Designing a minibinder against the N-acetyltransferase YdaF

A surface that mixes nonpolar side chains, acidic groups and exposed loop backbone poses a chemical problem: a binder must cover the nonpolar parts without leaving polar atoms cut off from both water and hydrogen-bond partners. The target here, ribosomal N-acetyltransferase YdaF from Gordonia, presents such a site. All structures below are computed models of the complex, and all outcomes are predictions rather than measurements.

Target sequence: MGDVDELRTERLRLRQPDDGDIEAILIACQDPDIQRYTLIPVPYTRGDAEHFVHVLAPDPMSYTWTIRTLDGTFVGVVGMHTRPVGDERVTSIGYWCAAALRGRGYLGEAVTAVLDHAFTTLRIDRVRWSALVGNVYSARLAASAGFRYTGLRAETLRDRTDDVHTAVLLAVDPRTPQPWPPEVLGTSR

Starting binder sequence: MKEKYYYFMLKYIENVNIEEAIKIYDILLYLSKDGGKYKELSEEEKELYKIYEDYMKKYGFFFSF

Predicted complex (target, then binder):
């Protein structure tokens, strides 16, 4: 079964996506930055949100959580997808935050909880991260969460090839903020 | 596995029958939960996994934001 354990932080509950999330996901995914940087379908329809909740999230290879504040406000989504490589347990992490909820530290709080869960309960050895060039919001979060930058590479998704930045976090890494090239973080120099 | 997942897989992945969907699901469990390794899959299993992987690359995987 692809259902995940519920996680709780100081301000958030992370739960398996269900039908009660479809409307919030549909509304959040109208945001052009989410569309541009995550490559979700455009136009994003209710059928796409249903596909996410019914097929993608419960997929055996996936660990997917909706993020809500404790009072029930929808924040976004965080998930990992198993990467069957070598002898290690490896995942790739992905996330997004609804536009109105950005800048409050919520997504970083959720990602920290997921990474702790991954390395303790799920016994994952390595988490990979990648994002389209220019996605400074995601890059800043990954650097702050402890990911080590590993460079630029081409990746093919949805019949297009794009340059992406890559990074990795190992179970043994200290998970403290890491130095990344300023141009990747969208800072001066 | 749940029959519900097979039903959704058949609905969304073209040219997959129920026998193939069951096999794909078992491969996904092997790789995700049983500590299985891709290199240990048979050639038939790799072809089935490719159907799943192609679907996810086209319709499923997302980048972060």
């Amino acid at each position: 079964m692809g259902d995940v354990d519920e996680l709780r932080t100081e301000r958030l509950r992370l739960r398996q996506p269900d039908d009660g999330d479809i409307e919030a996901i549909l509304i959040a995914c109208q945001d052009p930055d989410i569309q541009r940087y995550t490559l979700i379908p455009v136009p994003y329809t209710r059928g796409d949100a249903e596909h996410f909740v019914h097929v993608l999230a419960p997929d055996p290879m996936s660990y997917t959580w909706t993020i809500r504040t404790l009072d029930g406000t929808f924040v976004g989504v965080v998930g990992m997808h198993t990467r069957p490589v070598g002898d290690e347990r490896v995942t790739s992490i992905g996330y997004w935050c609804a536009a109105a909820l950005r800048g409050r530290g919520y997504l970083g709080e959720a990602v920290t909880a997921v990474l702790d869960h991954a390395f303790t309960t799920l016994r994952i050895d390595r988490v990979r991260w990648s994002a389209l060039v220019g996605n400074v919001y995601s890059a800043r979060l990954a650097a702050s969460a402890g990911f080590r930058y590993t460079g630029l590479r081409a990746e093919t998704l949805r019949d297009r090839t794009d340059d992406v930045h890559t990074a990795v976090l190992l179970a043994v890494d200290p998970r403290t903020p890491q130095p990344w090239p300023p141009e990747v973080l969208g800072t001066s120099r | 596995m749940k029959e519900k997942y097979y039903y959704f897989m058949l609905k969304y992945i073209e040219n997959v029958n129920i026998e193939e969907a069951i096999k794909i699901y078992d491969i996904l469990l092997y790789l995700s939960k049983d500590g299985g390794k891709y290199k240990e899959l048979s050639e038939e299993e790799k072809e089935l996994y490719k159907i799943y992987e192609d679907y996810m690359k086209k319709y499923g995987f997302f980048f972060s934001f």

The 65-residue binder has three helices and an aromatic C-terminal tail. The helices lie mainly along the target segment from H51 to M61, and the tail reaches target T38 and Y95. Each trial alters the working design, meaning the best design so far, and is compared with it.

Trial 1. The Y12W, S32T, K33G, F65I variant is dropped, as it is predicted to bind worse. Binder F65 lies against target D33, I34, Y37 and R102 and forms a backbone hydrogen bond with target Y95; the smaller isoleucine keeps only the Y37 contact. Binder T32 loses the serine's hydrogen bonds to target P60 and R89, while positions 12 and 33 change little in their contacts. Either loss could explain the result.

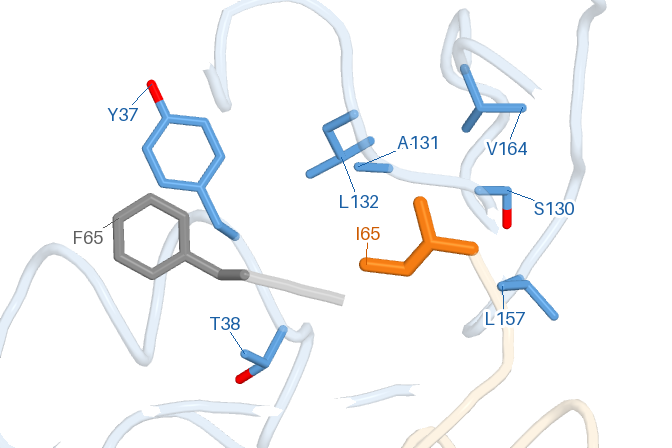
F65I near target Y37, T38 and L132, with the old binder laid onto the new pose, the old side chain gray, the new one orange and target residues blue. Dashes in these pictures mark polar contacts in a single prediction; the discussion ignores those that don't recur across predictions.

Trial 2. With L29T and K33R, both in helix 2, the predicted interface is likely better than that of the working design, and both are carried forward. Binder K33 only grazes target M1, whereas arginine hydrogen-bonds to the backbone of target G2, D3, P60 and S62 and rests against target Y63. Its branched guanidinium group can donate to several carbonyls at once. This probably matters more than binder position 29, which stays peripheral, although the substitutions are not tested separately.

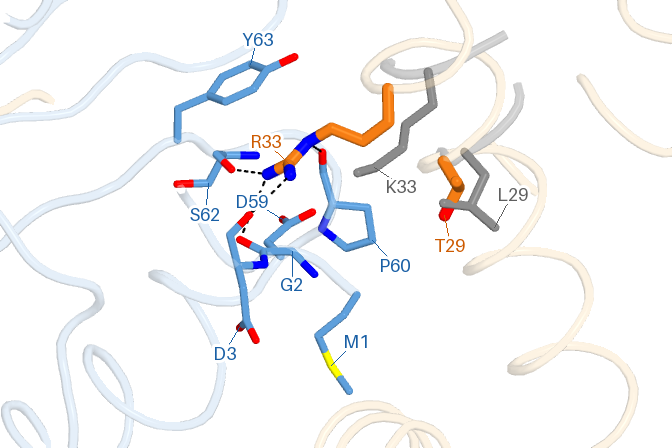
K33R and L29T beside target G2, D3, P60, S62 and Y63.

Trial 3. Once Y5H and R33H are made, the predicted interaction is undermined, and neither is kept. Binder H5, in helix 1, loses the tyrosine's contact with target V55. Binder H33 bonds to the backbone of target M1 and P60 but not G2, D3 or S62, suggesting that the shorter side chain cannot span the same carbonyls.

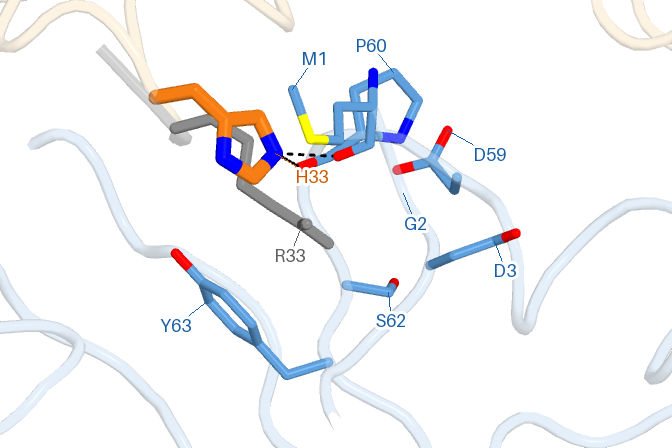
R33H among target M1, G2, P60 and Y63.

Trial 4. The Y5R, R33V variant is rejected, with far worse predicted binding. Binder R5 gains a salt bridge to target D3 but gives up packing against target V55, D59 and P60. Binder V33, with no side-chain donor, makes no lasting contact. One new charge pair appears to be poor compensation for both losses.

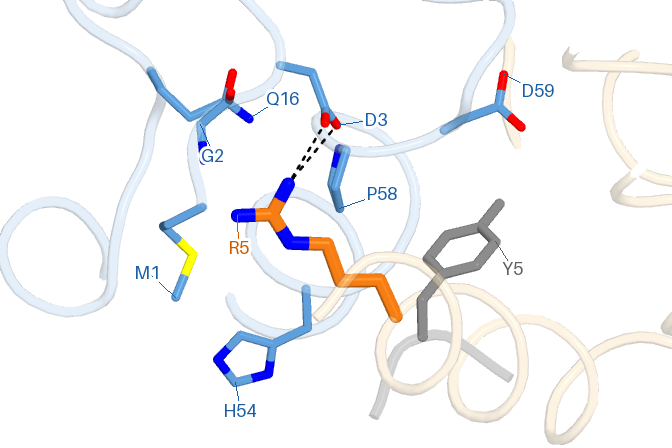
Y5R near target D3, P58 and D59.

Trial 5. For Y55E and F62Y, the modelled interface is likely worse, so the working design stands. Binder Y55 in helix 3 hydrogen-bonds to target H51, and glutamate finds no steady partner there. Binder position 62 loses only a faint contact with target T38, which makes position 55 the more plausible cause.

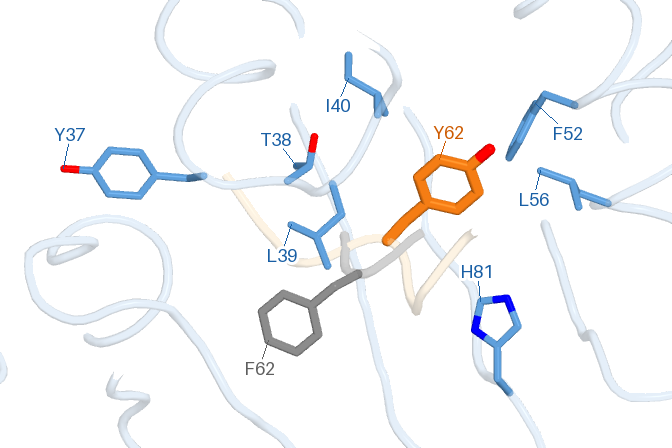
F62Y near target T38, L39 and I40.

Trial 6. Once L31K and F63Y are introduced, the predicted interaction is greatly weakened, and both are discarded. Binder K31 still meets target P84, and binder Y63 adds packing against target L39, L132, L157 and V164. These local contacts do not explain the decline. Losses elsewhere may contribute, including the salt bridge from binder K39 to target D87 and the bond from binder R33 to target P60.

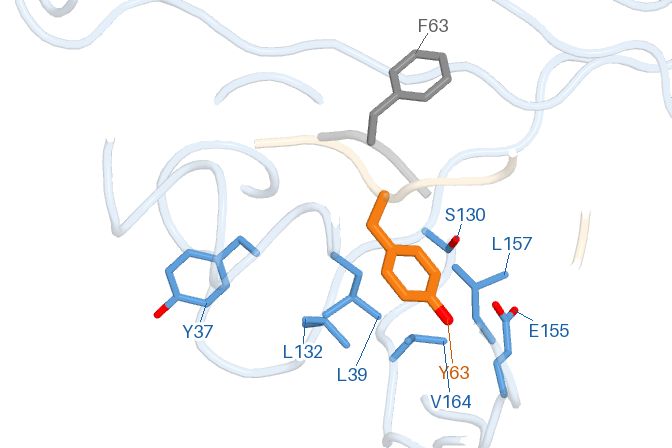
F63Y among target L39, L132, L157 and V164.

Trial 7. The Y12F, R33K, K39S, F61Y variant is expected to bind worse and is dropped. Binder K33 lacks the arginine's backbone bonds, and binder S39 replaces the salt bridge to target D87 with hydrogen bonds. In the tail, binder Y61 leaves target I40 and F52 and only brushes target R158. Binder F12 preserves the earlier packing, but the other effects cannot be separated.

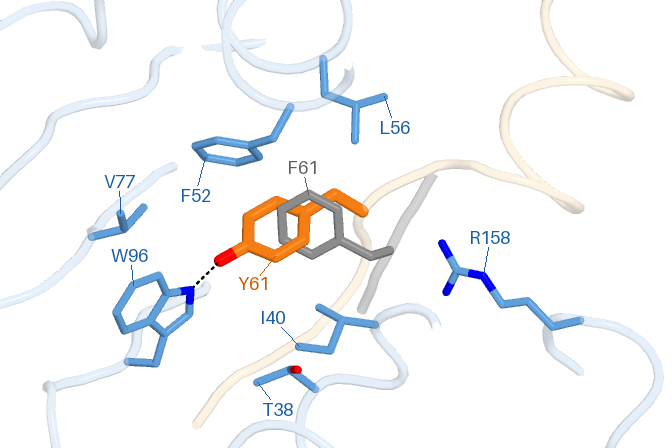
F61Y with target I40, F52 and R158.

Trial 8. With only R33K and F61Y, the predicted interface is likely equal to that of the working design, which stays unchanged. Binder K33 retains just the target P60 bond and Y63 packing. Binder Y61 now holds target I40 and F52, adds P41 and L56, and hydrogen-bonds to target Y44. A gain from the tyrosine hydroxyl may offset the loss of arginine.

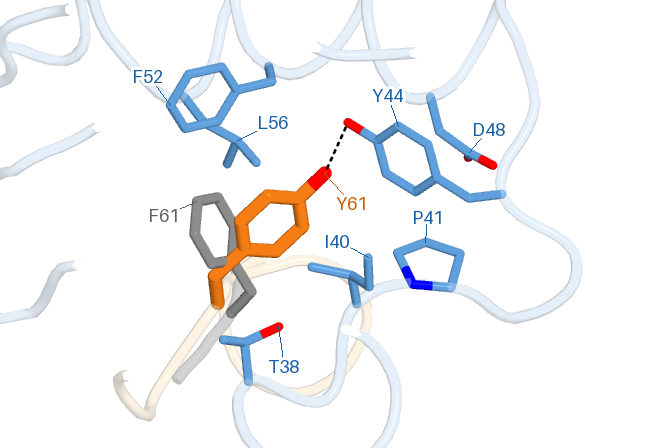
F61Y among target I40, P41, Y44, F52 and L56.

Trial 9. Once Y7K, E20K, R33K and F61Y are made, the computed interaction is weakened, and the set is rejected. Binder positions 7 and 20 have no steady target contact before or after, yet they alone distinguish this variant from the previous one. Here binder K33 merely touches target P60, and binder Y61 moves to target H81 and L157. The added lysines may act indirectly, through charge or the binder's fold.

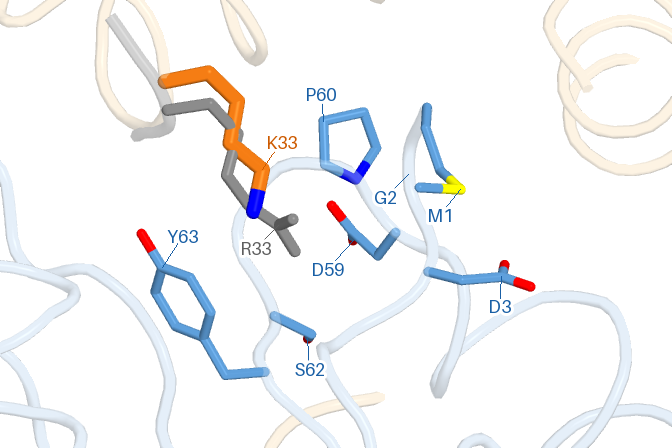
R33K near target G2, D3, P60 and S62.

Trial 10. The L28R, Y52I variant is dropped for worse predicted binding. Binder R28 keeps the leucine's contacts with target P60 and M61 and adds a salt bridge to target D59. Binder I52, however, loses the tyrosine's hydrogen bonds to target D59 and H81 and its packing on D59 and M61. The salt bridge seems not to replace a ring that supplies both packing and a polar tip.

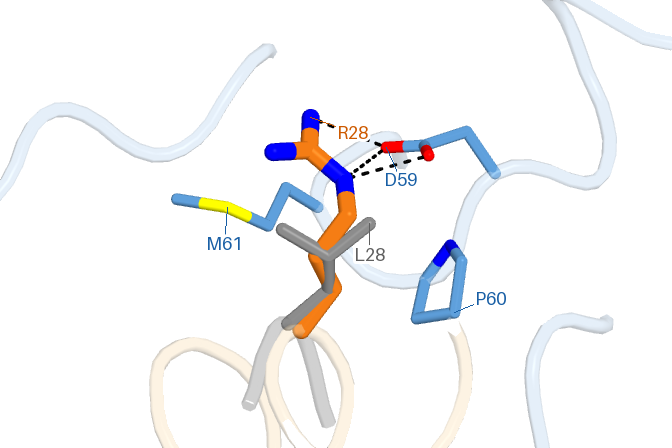
L28R beside target D59, P60 and M61.

Trial 11. For Y25M and S32L, the modelled interface is likely far worse, and neither is retained. Methionine cannot supply the hydrogen bond from binder Y25 to the backbone of target M1. Binder L32 still lies against target M61 and T82 but loses the bonds to target P60, T82 and R89. Its bulk may also disturb neighbouring binder R33, which releases target G2.

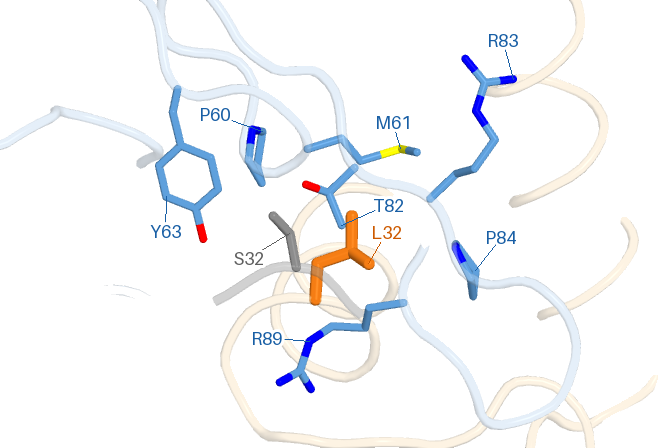
S32L among target P60, M61, T82 and R89.

Trial 12. Once Y12G, Y55M, K57Q and F65Y are made, the predicted interaction is undermined, so the working design remains. Binder G12 has no side chain to cover target H51 and V55, and binder M55 loses the hydrogen bond to H51. Binder Q57 gains a backbone bond with target R158, while binder Y65 reproduces the phenylalanine's contacts. The cost probably comes from removing the rings around target H51; glycine may also destabilize helix 1.

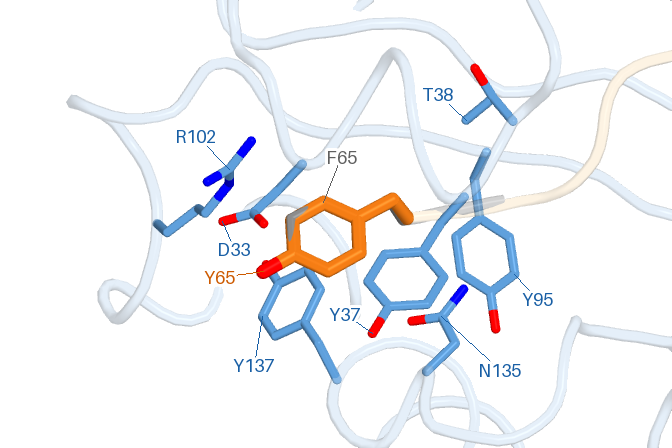
F65Y among target D33, Y37, R102 and Y137.

Trial 13. The Y12F, R33V, F62L, S64A variant is predicted to bind worse and is set aside. In the tail, binder L62 reaches target G94, and binder A64 adds contacts with target W129 and S138. Binder F12 packs as the tyrosine does. The likeliest liability is binder V33, which again forfeits the arginine's hydrogen bonds.

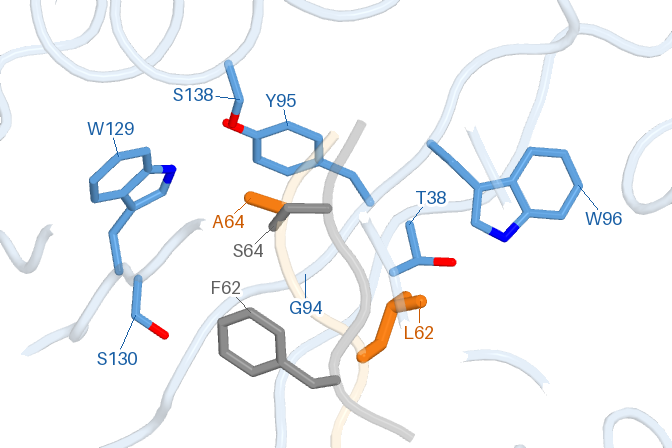
S64A and F62L near target G94, Y95, W129 and S138.

Trial 14. With L31Q, K39R, M56S and F62V, the predicted interface is likely far worse, and all are discarded. Binder Q31 loosens its contact with target P84, and binder S56 no longer reaches target L56. Binder R39 loses the salt bridge to target D87 despite keeping the charge. Binder V62 does settle against target T38, but the losses at separate sites plausibly outweigh this.

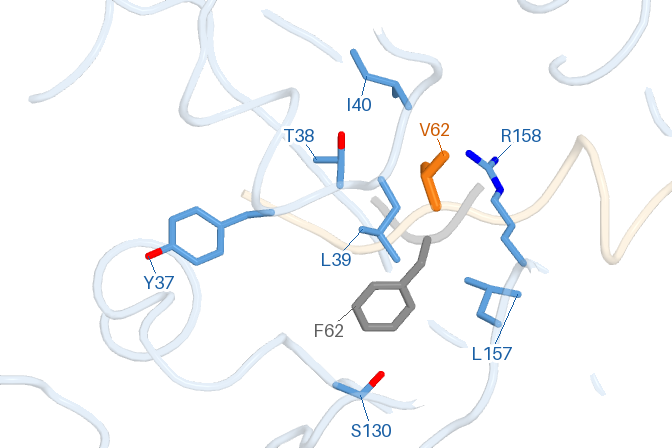
F62V beside target Y37, T38 and L39.

Trial 15. Once M1S, V16I, L28T and F61Y are made, the predicted interaction is strengthened, and all enter the working design. Binder Y61 packs among target I40, P41, F52 and L56 and hydrogen-bonds to target Y44, as in trial 8, but now with binder R33 present. Binder T28 keeps its contacts with target P60 and M61, while binder S1 and I16 make little or none. The tyrosine is the most plausible contributor, though it is not isolated.

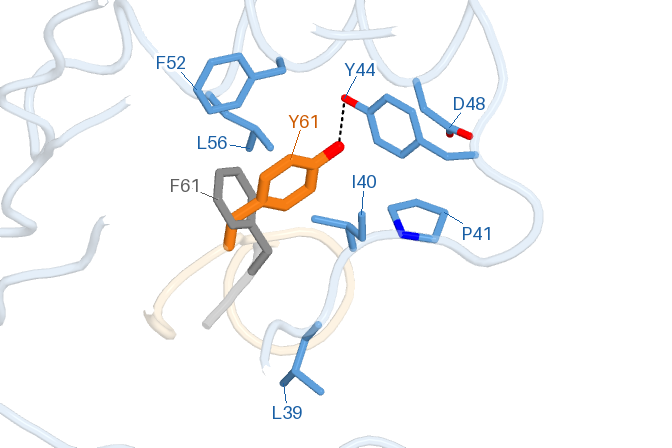
F61Y with target I40, P41, Y44, F52 and L56.

Trial 16. The S1F, S32V, Y61H, S64Q variant is dropped, being predicted to bind far worse. Binder H61 keeps target F52 and L56 but loses I40, P41 and Y44. Binder V32 puts a branched side chain against target M61 and T82, possibly crowding them. Binder Q64 loses the serine's bonds to target Y95 and N135, perhaps because it is too long, and binder F1 makes no steady contact.

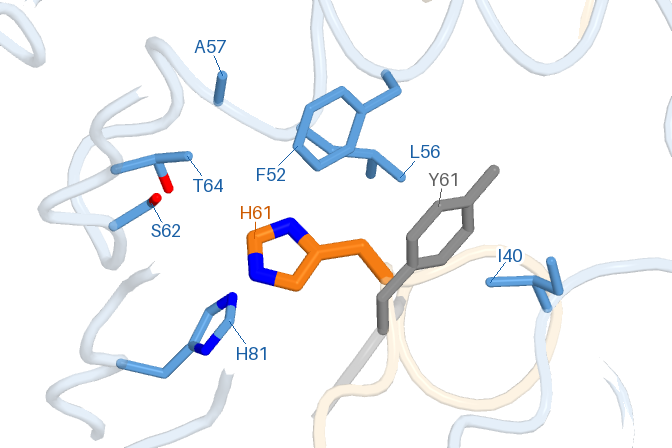
Y61H near target I40, F52 and L56.

Trial 17. For A21L and S32G, the modelled interface is likely better than that of the working design, and both are adopted. Glycine gives up the serine's bonds to target P60, T82 and R89, keeping only a backbone bond to target Y63. Meanwhile binder L31 gains packing on target M61, and binder M56 on target D59. Since threonine, leucine and valine at position 32 all appear in poorer variants, small size may matter more than hydrogen bonding here. Binder L21 has no steady target contact but could help through the fold.

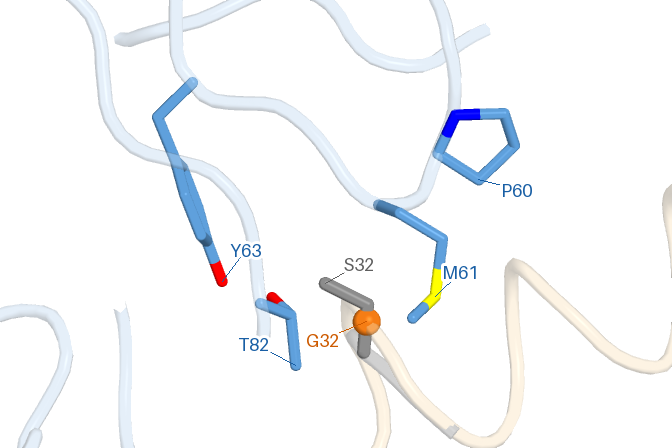
S32G beside target P60, M61, Y63 and T82.

Trial 18. Once K57I and F65Y are made, the predicted interaction is about the same as in the working design, and neither is adopted. Binder I57 bonds to target R158 through its backbone, which requires no particular side chain. Binder Y65 keeps the phenylalanine's contacts and adds target N135, so the extra hydroxyl appears tolerated without clear benefit.

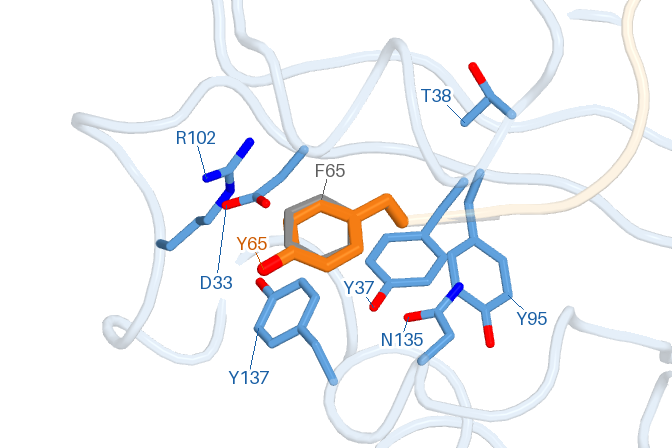
F65Y among target Y37, R102, N135 and Y137.

The best design overall is that of trial 17, carrying M1S, V16I, A21L, L28T, L29T, S32G, K33R and F61Y. It is predicted to bind far better than the starting design, and its interface is modelled with confidence.

Final binder sequence: SKEKYYYFMLKYIENINIEELIKIYDITTYLGRDGGKYKELSEEEKELYKIYEDYMKKYGYFFSF

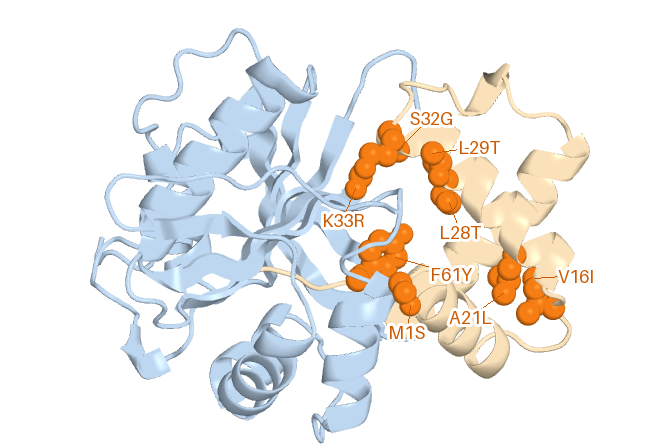
The whole final complex, with the target pale blue, the binder pale orange and side chains that differ from the start shown as orange spheres.

Against this target, the predictions favor a helix 2 that fits closely around target P60 and M61 and supplies donors to exposed backbone. Arginine suits binder position 33, with glycine or serine beside it at 32. Binder Y25 and Y52 combine packing with hydrogen bonds, while binder Y5, F8, Y12 and Y55 cover the target surface from H51 to P60. Nonpolar binder L31 and M56, and the salt bridge from binder K39 to target D87, extend this interface. Because substitutions come in groups, these assignments are inferences.

In the binder's tail, the predictions favor a small residue at 64 and either phenylalanine or tyrosine at 65. Tyrosine at 61 looks useful when it reaches target Y44, but its placement varies and it is not among the final model's steady contacts. The models argue against bulk at binder position 32, short side chains at 33, polar replacements at 31 and 56, and removal of the interface's aromatic rings, even in exchange for a new salt bridge.